The target is the phosphocarrier protein HPr: MLQHETTIVNKLGLHARASAKLTQLAGNYQAEIWMSRNGRRINAKSIMGVMMLAAGIGSTVLIETEGADEKEAMDALLKLIADKFGEGQ

The starting design is a minibinder of 91 residues: SRAMRKALGELFLLLRKDLRGMPPKERQKYLEITERHAKKYAKLGRKKAAREFEMMHMMTKAVLKVVDSDDPEAVKRAFDKYWRDVLKKFQ

Folding the sequences together gives this model.
């Protein structure tokens, strides 16, 4: 299992469109993927879960990956977040 | 269940806030995305993912009816109807 804290850096945070992108990316991996914020831990493969995290800009989230492709999953999710979900801002 | 209804209610309000901040063209695009993913995951045999995207598609339709409303009772009625539709379709 890998664990990594990261910060939400896009202006709108984990809003509806960003949450859909994250969920779709997570679904490409065999690993279990979890995200936590403020004591709430959700399955990153669930769009409802990801939206319920309600992570705005500046929020710190913990990402956990466990499985055969856990490193690839972690690297992809961290890149998507750092890339502001492709939003430019 | 009461816990699921409560969680979906919270999500309904979060989604309304997000869609209200979008131009109408982008709201429609999101609605179409939820349907497309529901169909995609259904074809792949991913039943839980398909069901969640279908529930999000239904929620998006309900939210759009009240996205610009300033009447809290209209928003509550839209959610109550959504919840009944979910129970009817999936129970």
């Amino acid at each position: 299992m890998l664990q990594h804290e990261t910060t939400i850096v896009n202006k709108l945070g984990l809003h509806a469109r960003a949450s859909a992108k994250l969920t779709q990316l997570a679904g490409n991996y065999q690993a279990e993927i979890w995200m936590s914020r403020n004591g709430r831990r959700i399955n990153a493969k669930s769009i409802m879960g990801v939206m319920m995290l309600a992570a705005g800009i500046g929020s710190t989230v913990l990402i956990e990956t466990e499985g055969a492709d856990e490193k690839e999953a972690m690297d992809a999710l961290l890149k998507l977040i750092a890339d502001k979900f492709g939003e430019g801002q | 269940s009461r816990a699921m209804r409560k969680a979906l209610g919270e999500l309904f309000l979060l989604l309304r806030k997000d869609l209200r901040g979008m131009p109408p063209k982008e709201r429609q695009k999101y609605l179409e995305i939820t349907e497309r993913h529901a169909k995609k995951y259904a074809k792949l045999g991913r039943k839980k993912a398909a069901r969640e995207f279908e529930m999000m598609h239904m929620m998006t339709k309900a939210v759009l009816k009240v996205v610009d409303s300033d009447d809290p009772e209209a928003v509550k009625r839209a959610f109550d109807k959504y919840w009944r539709d979910v129970l009817k379709k999936f129970q």

The site on HPr spans two helical stretches, one carrying A16, R17, T23 and Q24, the other the hydrophobic I47, M48, M51 and M52. The loop residues H15 and S46 lead into them, and the binder meets this surface with three helices. All structures and binding outcomes here come from computation, not measurement. Each variant is built on the best design so far, the incumbent, and is compared with it.

## Variant 1: E26Y

E26, in the binder's second helix, forms a salt bridge with HPr's R17. With tyrosine there, the variant is predicted to bind far more weakly, and no reliable complex emerges. A neutral ring cannot replace the charge pairing, which probably helps hold the binder in position.

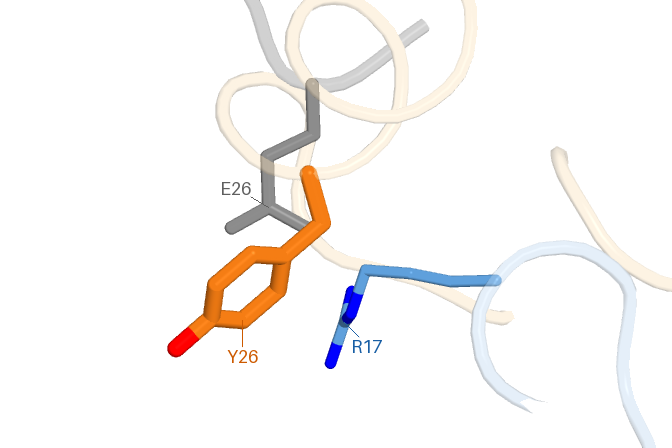
E26Y beside HPr's R17, with the old side chain in gray, the new one in orange and the target in blue. In every panel, a dashed line is a polar contact in that particular model; the text follows the consensus of the predictions, so the two can differ.

## Variant 2: R46Y

R46 lies in a binder loop and only grazes the target's G27. The tyrosine variant is far inferior by the score. Y46 makes no lasting contact with HPr, but losing so light a touch does not explain so large a drop.

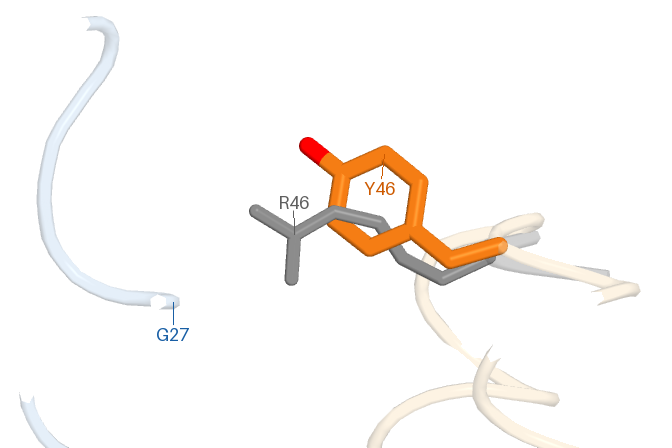
R46Y near the target's G27.

## Variant 3: Y30K and M55V

The binder's Y30, in helix 2, rests against HPr's A16, while M55, in helix 3, meets HPr's M48. Mutating both weakens predicted binding greatly and leaves the binder's placement uncertain. Lysine trades a ring for a charge and valine shortens a hydrophobic side chain, so either or both could be responsible.

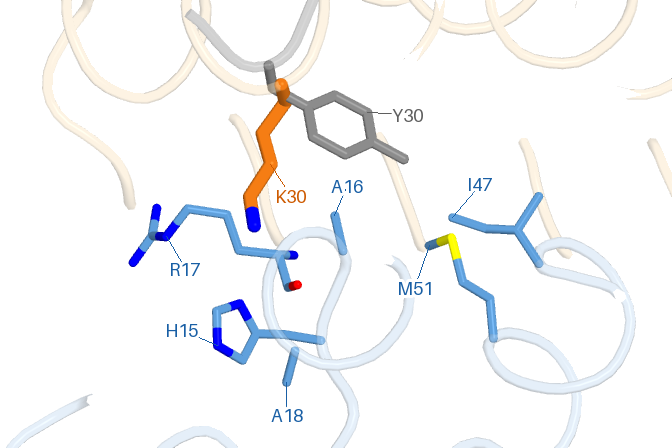
Y30K laid onto the incumbent's pose, with target residues including A16, R17 and I47.

## Variant 4: A3E

A3, near the start of the binder's first helix, has no stable contact with HPr. By the score, glutamate is inferior here. E3 does not engage the target either, and elsewhere the binder's M22 loses its packing against HPr's R17. How the mutation would cause that is unclear.

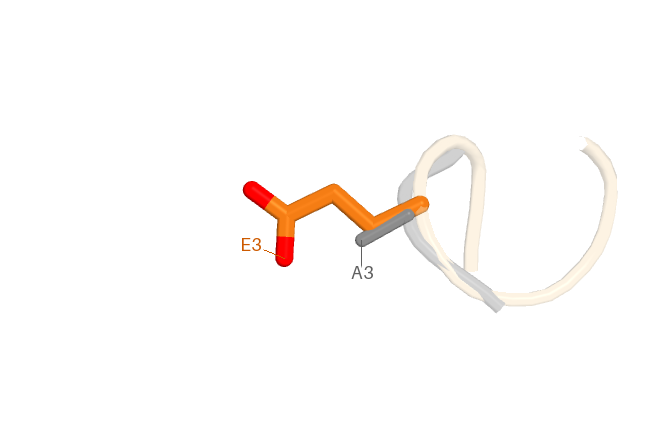
A3E, with no target residue near enough to be drawn.

## Variant 5: F53I

F53, in binder helix 3, lies against the target's T23 and I47. Predicted binding is much weaker with isoleucine, and the model finds no convincing arrangement. Hydrophobicity alone seems insufficient: a shorter, β-branched side chain may lose the ring's packing while offering nothing in return.

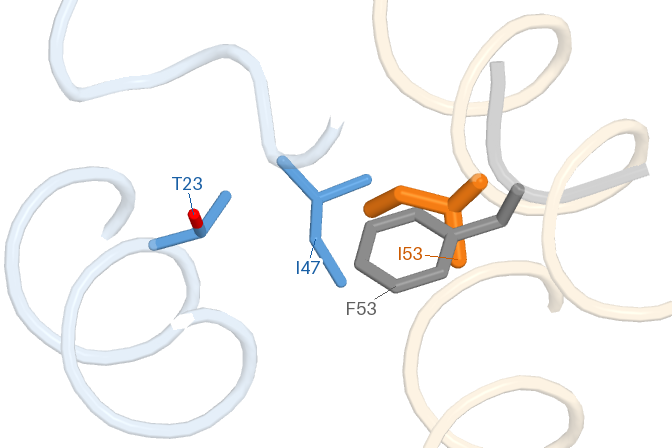
F53I with HPr's T23 and I47.

## Variant 6: M55I

This mutation replaces the binder methionine that leans on HPr's M48. The variant is predicted to bind more weakly. I55 only brushes M48, and the binder's L8 and M22 lose their contacts with the target's M48 and R17, respectively. Methionine's length and flexibility probably suit this gap better than a branched chain does.

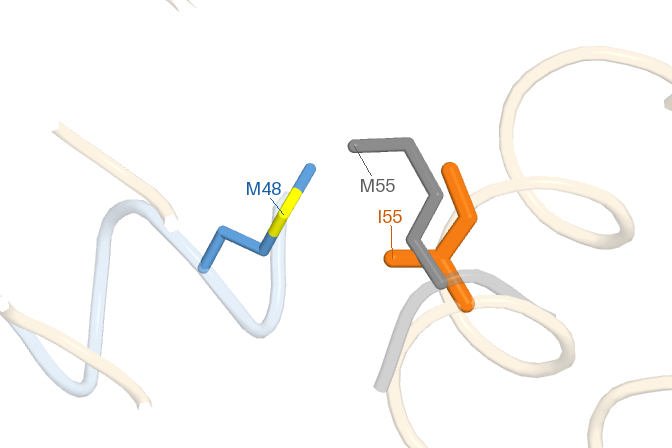
M55I next to the target's M48.

## Variant 7: E52Y and F53R

In binder helix 3, E52 touches and hydrogen-bonds to HPr's S46, and its neighbor F53 covers HPr's T23 and I47. The double mutant proves far inferior by the score and has no dependable pose. Tyrosine may disrupt the hydrogen bond, and arginine brings a charge to a largely nonpolar patch, but their effects cannot be separated.

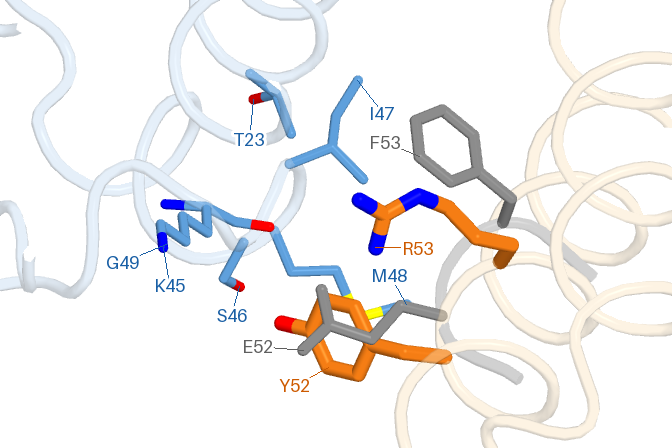
E52Y and F53R laid onto the incumbent's pose, with target residues including T23, S46 and I47.

## Variant 8: L11E and E52S

L11, in binder helix 1, nestles among the target's M48, M51 and M52, while the binder's E52 bonds to the target's S46. Together the mutations give far weaker predicted binding, with no well-defined complex. Burying a carboxylate among methionines is likely to be costly, and serine may be too short to reach S46. This variant isolates neither effect.

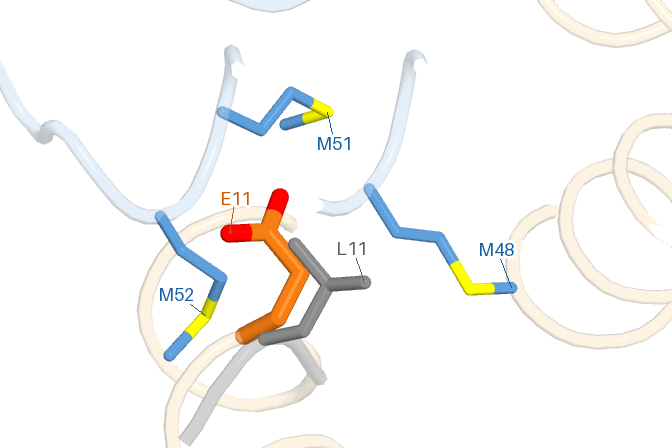
L11E laid onto the incumbent's pose among HPr's M48, M51 and M52.

## Variant 9: L11M

Here the binder's L11 changes alone, in its cluster of target methionines. The result is inferior by the score. M11 still touches HPr's M48, M51 and M52, and the binder's M56 gains contact with HPr's I47, but the binder's E10 and L15 come away from M52 and M51. Leucine's compact shape may let the surrounding helix sit closer.

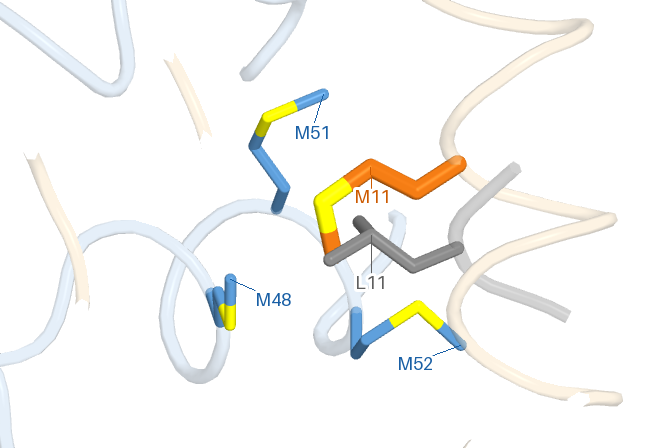
L11M with the target's M48, M51 and M52.

## Variant 10: Y30K and F53Y

Two binder rings change: Y30, against HPr's A16, and F53, against HPr's T23 and I47. This variant is expected to bind far more weakly, and its position on the target is unresolved. Both variants containing Y30K have fared badly, which casts suspicion on the lysine, though a hydroxyl added at position 53 could also interfere.

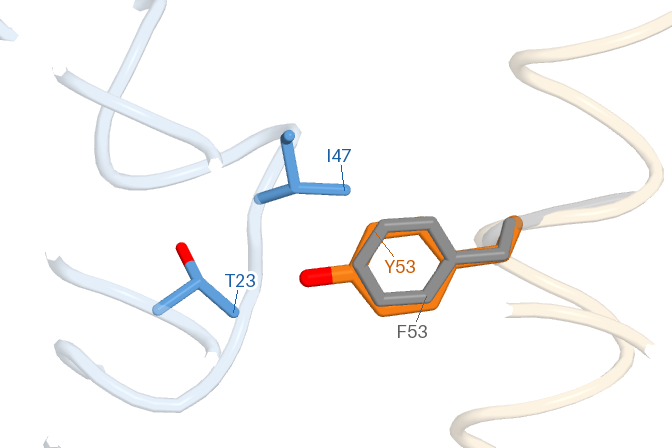
F53Y laid onto the incumbent's pose beside HPr's T23 and I47.

## Variant 11: A49L

A49, in binder helix 3, makes no consistent contact with the target. With leucine, the design is predicted to bind far more tightly, and it replaces the starting design as the incumbent.

L49 reaches HPr's K45 and S46, apparently filling space that alanine leaves empty. Contacts shift elsewhere too: the binder's Y30 adds packing against the target's A20 and I47, and its I33 meets the target's Q24. Meanwhile the binder's E10 and L15 lose their methionine contacts, and its H37 loses a hydrogen bond to Q24. The gain may therefore reflect both local packing and a better seating of helix 2.

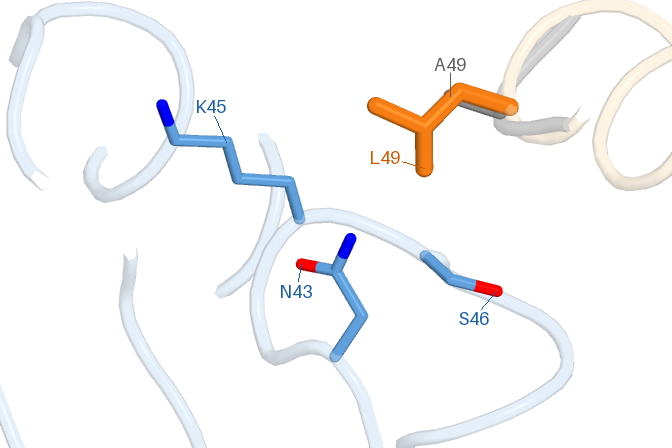
A49L with HPr's N43, K45 and S46, the previous binder laid onto the new pose.

## Variant 12: L14R

In the incumbent, the binder's L14, on helix 1, rests against HPr's M51. Arginine is superior by the score and is carried forward with A49L. R14 hydrogen-bonds to the backbone of M51 and lies against the target's A54. Arginine plausibly suits this rim of the hydrophobic patch because its long stem can pack while its tip donates a hydrogen bond.

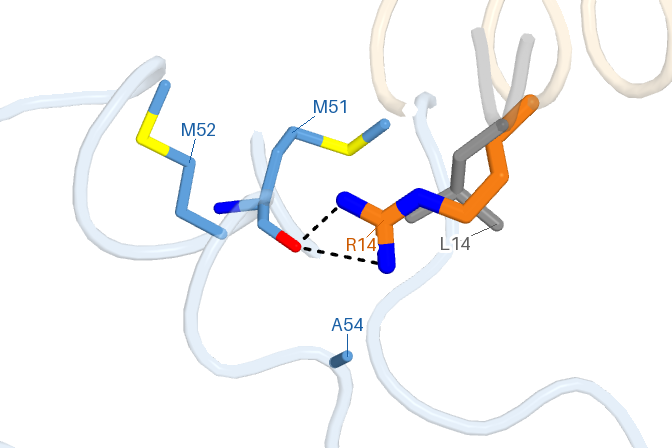
The binder's L14R with the target's M51, M52 and A54.

## Variant 13: E52F

The binder's E52, still hydrogen-bonded to HPr's S46, is now mutated on its own. Predicted binding becomes far weaker, and no trustworthy pose is found. Phenylalanine adds bulk and cannot make that bond. Along with the earlier double mutants carrying tyrosine or serine here, this suggests a need for glutamate's combination of reach and polarity.

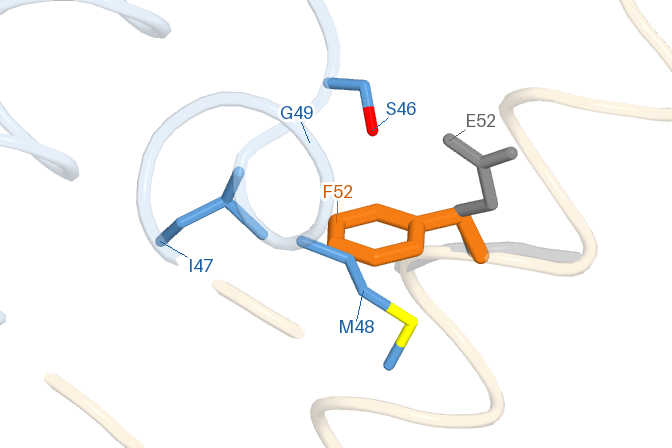
E52F laid onto the incumbent's pose near HPr's S46, I47, M48 and G49.

## Variant 14: D18L

D18, in binder helix 1, sits against the target's H15 and A16 and hydrogen-bonds to the backbone of A16. The leucine variant is far inferior by the score and cannot be placed with confidence. Aspartate is well suited to accepting a bond from an exposed amide at the start of a helix, and leucine would probably leave that group unsatisfied.

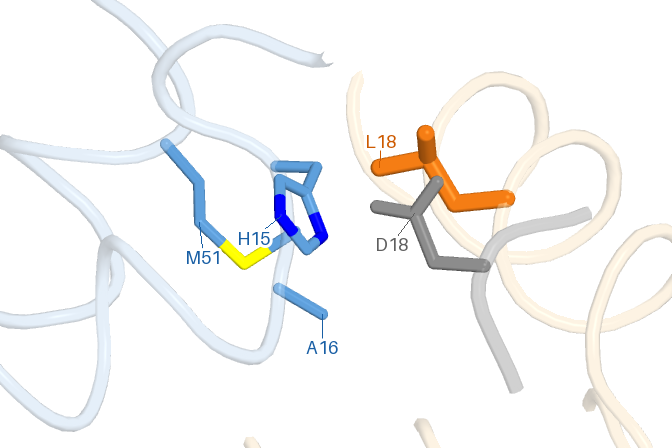
D18L with the target's H15, A16 and M51.

## Variant 15: Y41Q

Y41, in binder helix 2, makes only glancing contact with HPr's G27 and K45. Glutamine weakens predicted binding. Q41 has no persistent partner on the target, and the binder's Y30 loses contact with HPr's I47. The binder's K40 moves its hydrogen bond from the G27 backbone to HPr's N28, while its R46 trades a salt bridge with HPr's E32 for a bond to that backbone. The ring may help by positioning its neighbors.

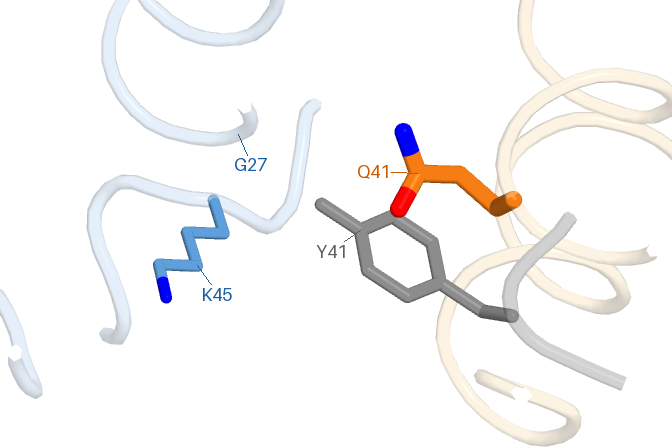
Y41Q near HPr's G27 and K45.

## Variant 16: L49S

The binder's L49 lies across the target's K45 and S46. With serine, the variant is predicted to bind much more weakly. S49 has no steady hold on HPr, the binder's Y30 lets go of the target's A20 and I47, and its M22 parts from the target's R17. The binder's E52 and F53 regain packing against HPr's S46 and T23, evidently without compensating. Serine thus resembles the original alanine, supporting the idea that this position needs nonpolar bulk.

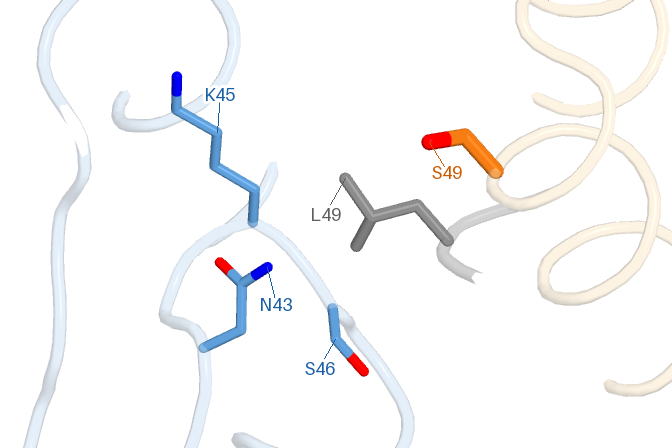
L49S with the target's N43, K45 and S46.

## Variant 17: H37L and F53N

In the incumbent, H37 of binder helix 2 touches HPr's Q24, and F53 of helix 3 rests on HPr's K45 and I47. The pair of mutations is superior by the score, and both are kept.

L37 settles against the target's T23 and I47, while N53 hydrogen-bonds to the backbone of K45 and I47. The binder's I33, T34 and Y41 also gain packing with HPr's A20, I47 and K45, respectively. One reading is that leucine takes over the nonpolar surface while asparagine satisfies the adjacent backbone. Neither mutation is tested alone, so the credit belongs to the pair.

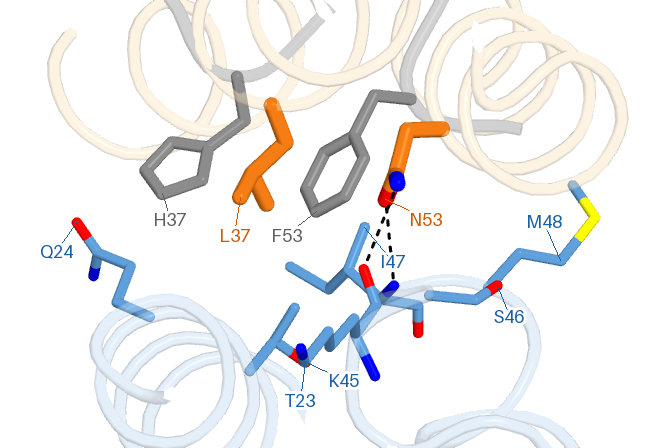
H37L and F53N with target residues including T23, Q24, K45 and I47.

## What HPr wants from a binder

The best design carries L14R, H37L, A49L and F53N, and is predicted to bind far more tightly than the start, with a confidently modeled interface.

Its sequence is: SRAMRKALGELFLRLRKDLRGMPPKERQKYLEITERLAKKYAKLGRKKLARENEMMHMMTKAVLKVVDSDDPEAVKRAFDKYWRDVLKKFQ

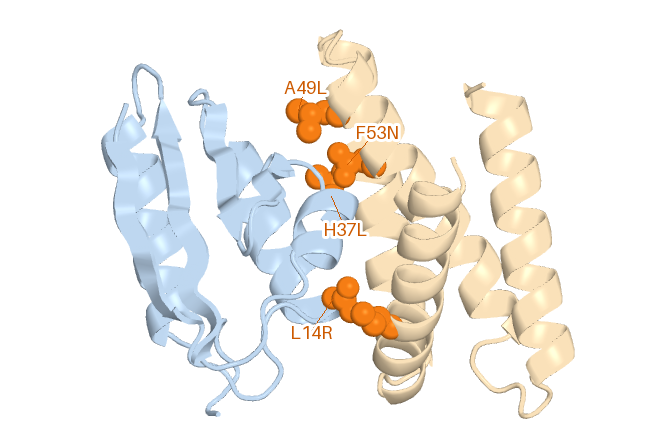
The whole final complex, with HPr in pale blue, the binder in pale orange and the side chains that differ from the start as orange spheres.

The predictions favor a closely fitted nonpolar center over HPr's I47, M48 and M51, supplied by the binder's L8, L11, Y30, M55 and M56. Shape matters there: leucine is preferred to methionine at position 11, and methionine to isoleucine at 55. Leucine at binder position 49, against the target's K45 and S46, gives the largest predicted gain.

Around that center, they favor binder side chains with specific polar partners on HPr: E26 with R17, E52 with S46, D18 with the A16 backbone and R14 with the M51 backbone. N53, bonded to the backbone of K45 and I47, is favored in combination with L37.

They argue against putting bulky neutral side chains in place of the acids at binder positions 18, 26 and 52, shrinking position 49, or using isoleucine at 53. New charges at 11, 30 and 53 also look unfavorable, though they appear only in double mutants. Even the binder's A3, Y41 and R46 are preferred to the replacements tried, so sparse contact with HPr does not mean that a position is free to change.